Side-chain changes in a minibinder against a Cytophagales effector binding protein

The site posed a problem of mixed chemistry: a binder had to cover a broad spread of aromatic and aliphatic side chains while accommodating the tyrosine hydroxyls and acidic groups among them. The target was a transcription activator, effector binding protein from Cytophagales, possibly a single domain of it.

Target sequence: MTTDTQQLTIPSLSIIDVPAFQALCFTTVATLPQVPQLGDVPAQLYDDATRLGLTIAGPVQYSYEGVSGDVTNEFTLTIALPVREPEPGTLSDGFVFASVPAFRAVTFTYTGAWDTFMPMYDALFAAFYEQGYAYSGNLREVYTVVDLGQPERCVTEILIGIR

Starting binder, 90 residues: MSKRRRRRRKLYKELKKKAQKFAEEVEKSADSDRAYWLAWLLQPFLAMFAAAIYQNPNVPEEDMEKFLKRFDKLVDNFDFSSDTPTRWFR

Co-folded model of the target and the binder:
Amino acid sequence: MTTDTQQLTIPSLSIIDVPAFQALCFTTVATLPQVPQLGDVPAQLYDDATRLGLTIAGPVQYSYEGVSGDVTNEFTLTIALPVREPEPGTLSDGFVFASVPAFRAVTFTYTGAWDTFMPMYDALFAAFYEQGYAYSGNLREVYTVVDLGQPERCVTEILIGIR
Amino acid sequence: MSKRRRRRRKLYKELKKKAQKFAEEVEKSADSDRAYWLAWLLQPFLAMFAAAIYQNPNVPEEDMEKFLKRFDKLVDNFDFSSDTPTRWFR
């Protein structure tokens, strides 16, 4: 009777092609220990979108290009807030309107609080390799539904890039 | 001069302080696995908090405070001794 754990049975993963989308972006080169220093960027993106009257088209997401388990490894991080195309001439004070590129990946939708992500990622990557996929170095986290009062209801989409 | 906007600005500043404090703790860590886990723990919390505030303007202040307290509790109790991240990224 041990089925109440946060360890999940991961279903058969399938390949998807995520289309490119327009976003308000912050892009930088970082190592994993540096990422927390950018912790106020998501709030700044939302503030700027509100200030500029942008139409937010989806949840904020983190896009990692070249991330590995080596804490000294530099990778490209894009923190992106999907928006509809802005009126011509619209300028942000510190962010860039860009098309986030199309992305070939397997996807997994997790329901649970962020403090259970680590066993979730353990199960997910184990299943990913067991199902025969090869990790490209690219990964996205999409914060689809956030419930501050009941964090176990949060929904996060994980996209693991494939070779 | 909205009370709701002032509350959000106050919580935004608190979020920024927590991010800065954790960035400093990560920088001080001699253990690369500890630094890696701190980064994976902090980033989704901070992104989620921002998303929630802007997606739902009626989020009760009480829920925001509970979420911030849960952050502090998690950090105080988290075991950073695992080397699991090297198994994810093969």

All structures and outcomes here were computed from a model and remain untested by measurement.

The binder's second helix made most of the interface, with its Q43 hydrogen-bonded to target Y64, E141 and Y143. Helices 1 and 3 and the C-terminal loop supplied the rest. Each design was compared with its parent sequence, the best one up to that point. Changes always refer to binder residues.

Design 1. A39G + A47V was predicted to bind more weakly than the starting sequence and was dropped. In helix 2, glycine gave up most of alanine's contact with target L32 and P36, while valine added target Y62 to P42 and Y143. Lost packing, a more flexible helix or crowding by valine could each have contributed.

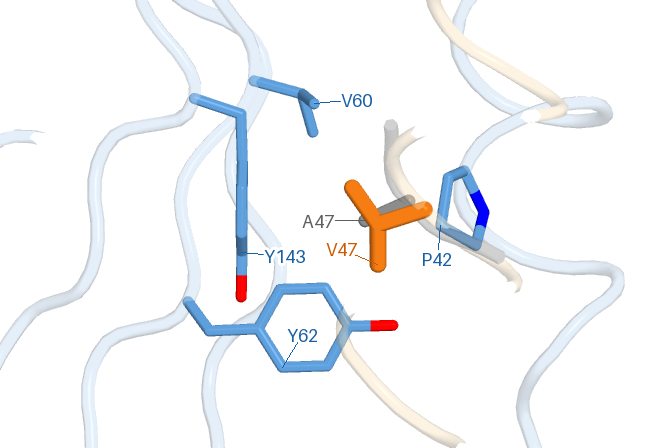
A47V beside target P42, Y62 and Y143, with the old side chain gray, the new one orange and target residues blue. These views use one predicted model apiece and draw its polar contacts as dashes; the text follows the consensus of the predictions, so the two can differ.

Design 2. A51I + R87E left predicted binding about the same, so the parent sequence stayed. In helix 2, isoleucine reached beyond target Y46 to P59, V60, Y143 and V146, without evident net benefit. Loop position 87 only grazed target Y129 with either charge.

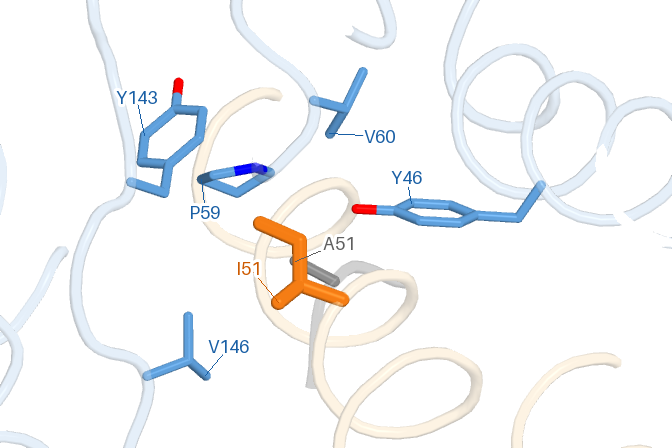
A51I with target Y46, P59, V60, Y143 and V146.

Design 3. K16L + F45M was predicted to bind more tightly and became the parent sequence. Leucine in helix 1 kept lysine's contact with target D40 and added G39, while methionine replaced phenylalanine in helix 2 against target W114. Binder R9 gained a salt bridge to target D47, and binder Y12 a hydrogen bond to the target G39 backbone. Helix 1 may have seated better, though neither change was tested alone.

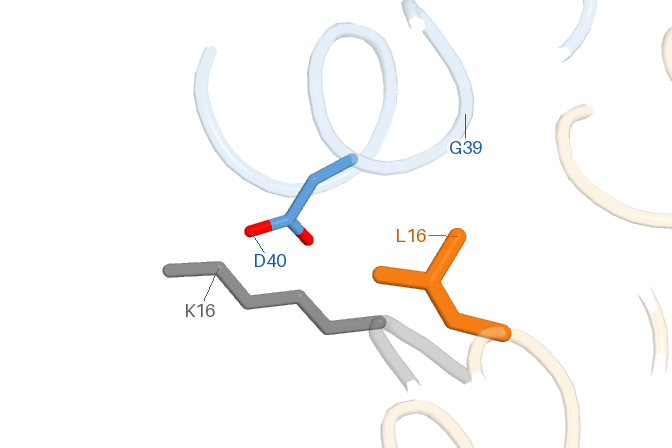
K16L beside target G39 and D40.

Design 4. With D31G + W37K, the binder was predicted to bind more tightly, and both changes were carried forward. Loop position 31 had no lasting target contact before or after, and lysine in helix 2 lay against target M118 as tryptophan had. Binder L41 gained target W114 and D115, while binder A35 left target P33. Glycine may have eased the turn into helix 2, but the contacts offered no clear explanation.

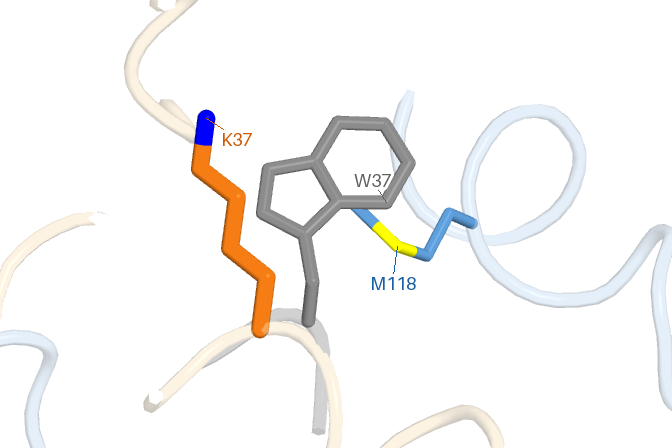
W37K next to target M118.

Design 5. A19Q + W40L was predicted to bind much more weakly and was discarded. Binder W40 in helix 2 had rested against target L32, Y64 and L139, whereas leucine held no steady contact. Glutamine in helix 1 gained a hydrogen bond to the target P36 backbone, apparently too little to offset losing the large ring.

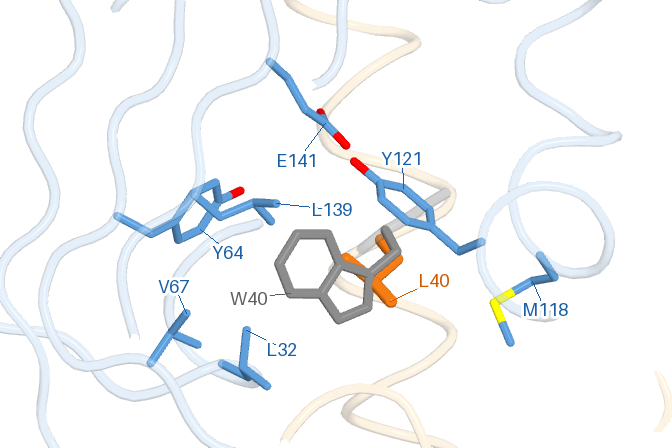
W40L among target L32, Y64, Y121 and L139.

Design 6. Weaker binding was predicted for Y36V + W88M, which was not kept. Valine in helix 2 retained target L32 but exchanged P33 and V71 for G69. In the terminal loop, methionine still met target M118, Y121 and F125, but tryptophan's hydrogen bond to target D122 and its backbone bond to Y129 disappeared. New bonds from binder T86 and R87 to D122 seemingly did not compensate.

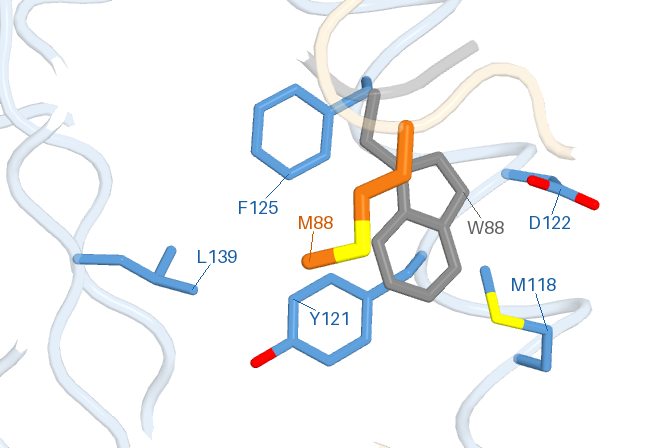
W88M with target M118, Y121, D122 and F125.

Design 7. M48Q + W88M was set aside, as it was predicted to bind more weakly. Glutamine in helix 2 kept target Y143, V146 and C154 but lost W114 and F117, suggesting that an amide suited this nonpolar patch poorly. Binder position 88 again lost its hydrogen bonds, this time along with its contact to target M118.

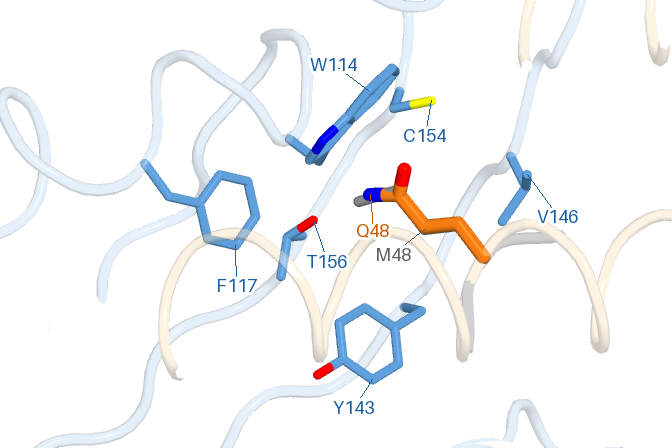
M48Q among target W114, F117, Y143, V146 and C154.

Design 8. For Y12S + R90W, predicted binding was much weaker, and the parent sequence stood. Serine in helix 1 lost tyrosine's contact with target A43 and its hydrogen bond to the G39 backbone. The terminal tryptophan spread across target S68, G69, Y121, F125 and L139, but abandoned arginine's packing and backbone hydrogen bond with Y129. Either loss might have outweighed the new burial.

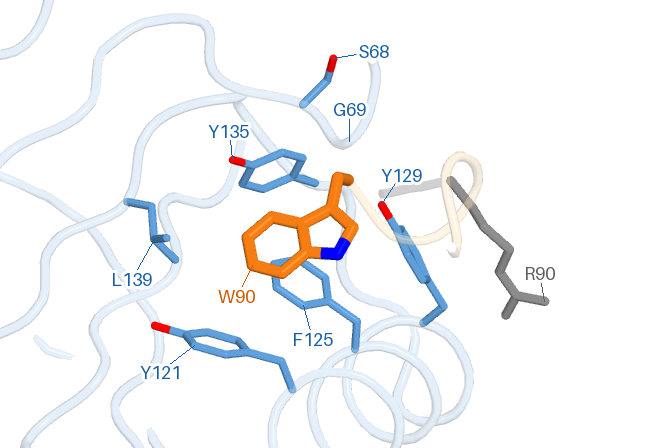
R90W near target Y121, F125, Y129 and L139, with the old binder overlaid on the new pose.

Design 9. A51I + Q55E was predicted to bind about as tightly as the parent sequence and was not adopted. Isoleucine made the same contacts as in design 2, and glutamate, a helical turn away, added a hydrogen bond to target Y46 and contact with P59. Binder A50 and A52 lost target P42 and V146, respectively, perhaps cancelling the gains.

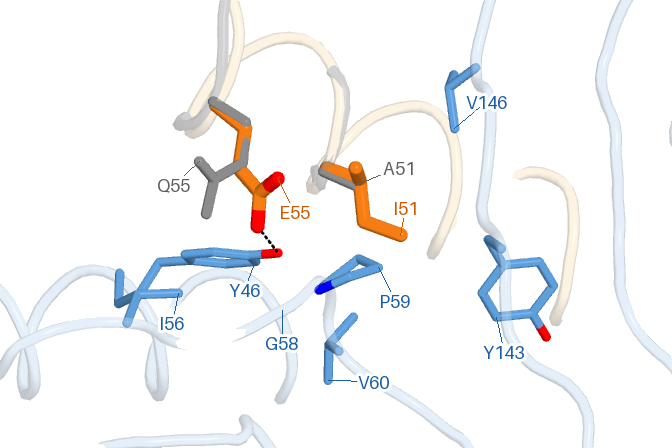
A51I + Q55E with target Y46, P59, V60 and V146.

Design 10. L41M + W88M was predicted to bind much more weakly and went no further. Methionine at 41 in helix 2 kept target D115 but lost W114. Position 88 shed its hydrogen bonds and target M118 once more. Every design carrying W88M fell behind, which implicated that change without isolating it.

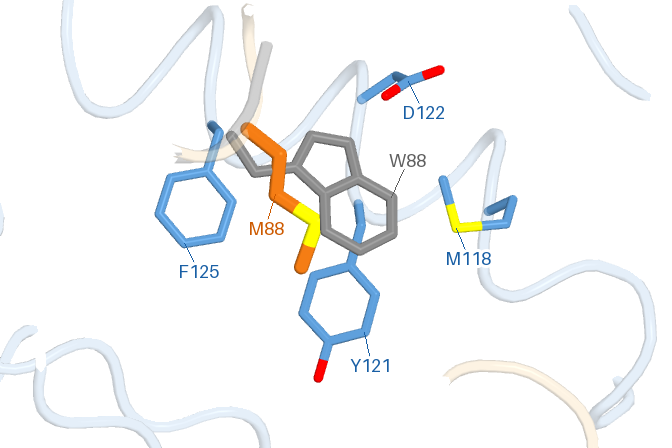
W88M beside target M118, Y121, D122 and F125.

Design 11. S32N + A47N weakened predicted binding and was dropped. Binder position 32 lost a marginal contact with target V71, while asparagine at 47 extended from target Y143 to V60 and Y62. Binder L41 shifted from target W114 and D115 to F117 and M118, so the larger, polar residue may have nudged helix 2.

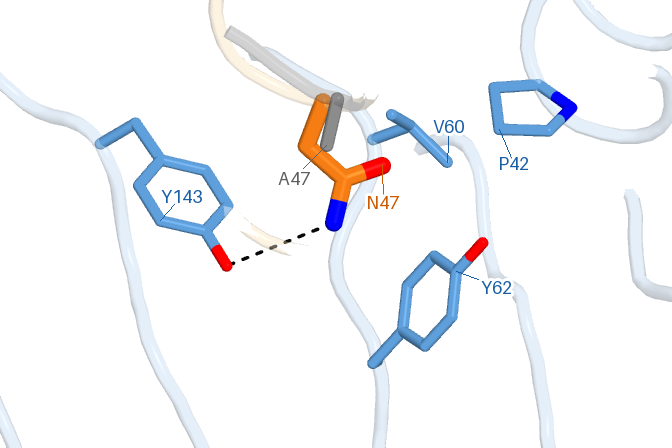
A47N among target P42, V60, Y62 and Y143.

Design 12. The L46I + Q55G binder was predicted to bind more weakly, leaving the parent sequence in place. Isoleucine met target G39 as leucine had, but glycine barely reached target Y46, where glutamine had rested. Binder A51 also lost Y46, and binder Y54 its hydrogen bond to target D47, consistent with a loosened end of helix 2.

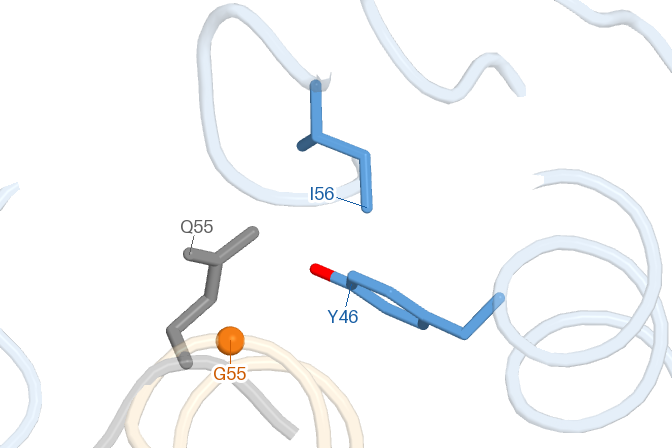
Q55G near target Y46 and I56.

Design 13. Much weaker binding was predicted for F49L + F71L, and neither change was kept. Leucine at 49 in helix 2 still touched target L148, but leucine at 71 in helix 3 lost phenylalanine's contact with target W114, as did binder L41. The smaller side chains probably left that tryptophan less well enclosed.

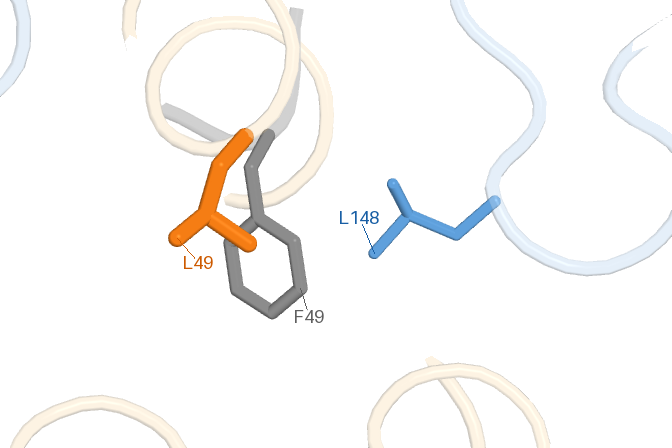
F49L beside target L148.

Design 14. A47P + A50G was predicted to bind much more weakly and was discarded. Proline added target P42 and Y62 to Y143, while glycine lost target P42 and scarcely met A43. The salt bridge from binder R9 to target D47 also vanished. Both new residues tend to destabilize helices, a plausible cost within helix 2.

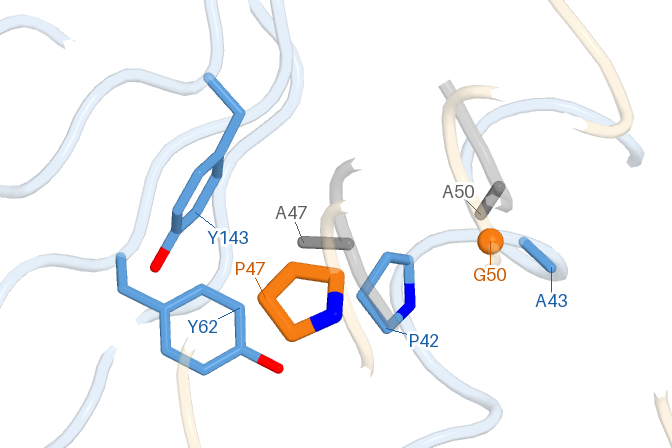
A47P + A50G with target P42, A43, Y62 and Y143.

Design 15. With A51T + D63E, predicted binding was much weaker, so the parent sequence remained. Threonine added a hydrogen bond to target Y46 and contact with V146. Glutamate in helix 3 kept target G149, lost L148 and stayed near the like-charged D147. Since isoleucine had been tolerated at 51, bulk there was an unlikely cause, and the contacts did not explain so large a drop.

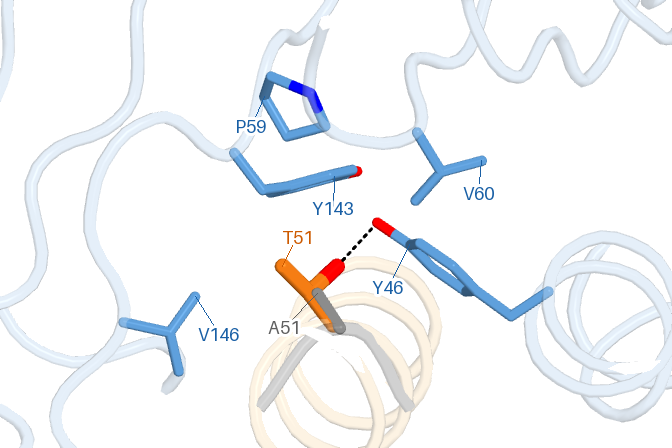
A51T near target Y46, Y143 and V146.

Design 16. Y36V + F67L was predicted to bind much more weakly and was not retained. Valine held target L32 but lost P33 and V71, while leucine in helix 3 held target W114 and L148 but lost P151. Shortening both aromatic residues probably thinned the packing in separate parts of the site.

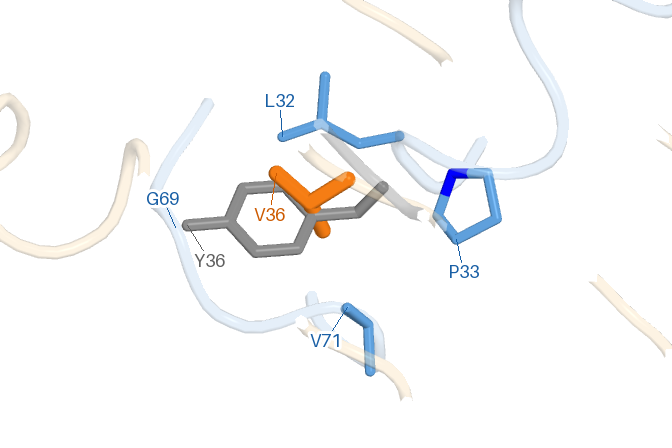
Y36V with target L32, P33, G69 and V71.

The best overall was design 4, carrying K16L + D31G + W37K + F45M. It was predicted to bind much more tightly than the start, with a confidently modelled interface.

Final sequence: MSKRRRRRRKLYKELLKKAQKFAEEVEKSAGSDRAYKLAWLLQPMLAMFAAAIYQNPNVPEEDMEKFLKRFDKLVDNFDFSSDTPTRWFR

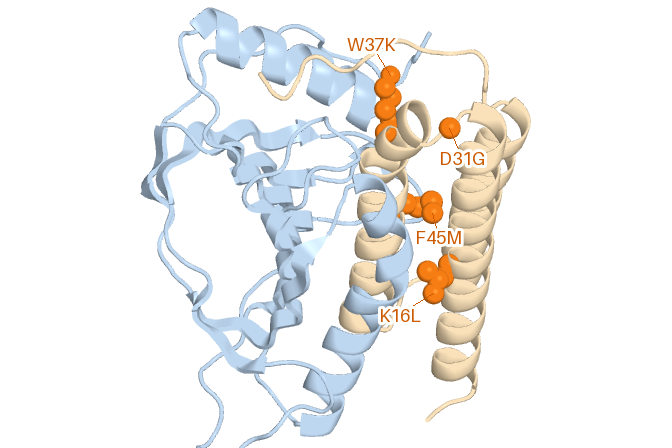
The final complex, with the target pale blue, the binder pale orange and side chains that differ from the start as orange spheres.

The predictions favored an intact central helix, with binder W40 against target L32, Y64 and L139, and nonpolar binder M48 against target W114, F117 and Y143. Binder Q43 supplied hydrogen bonds, though it was never varied. Aromatic residues were preferred around this core: binder Y12 at target G39 and A43, Y36 at target L32 and V71, and F49, F67 and F71 around target W114 and L148. In the terminal loop, binder W88 and R90 combined packing with hydrogen bonds to target D122 and Y129.

The predictions also favored binder L16 with M45, G31 with K37, and alanine at 39, 47 and 50, while position 51 accepted isoleucine without benefit. They argued against shrinking those aromatic anchors, putting glycine or proline into helix 2, or placing amides at 47 and 48. Because changes came in pairs, each single-position preference remained an inference.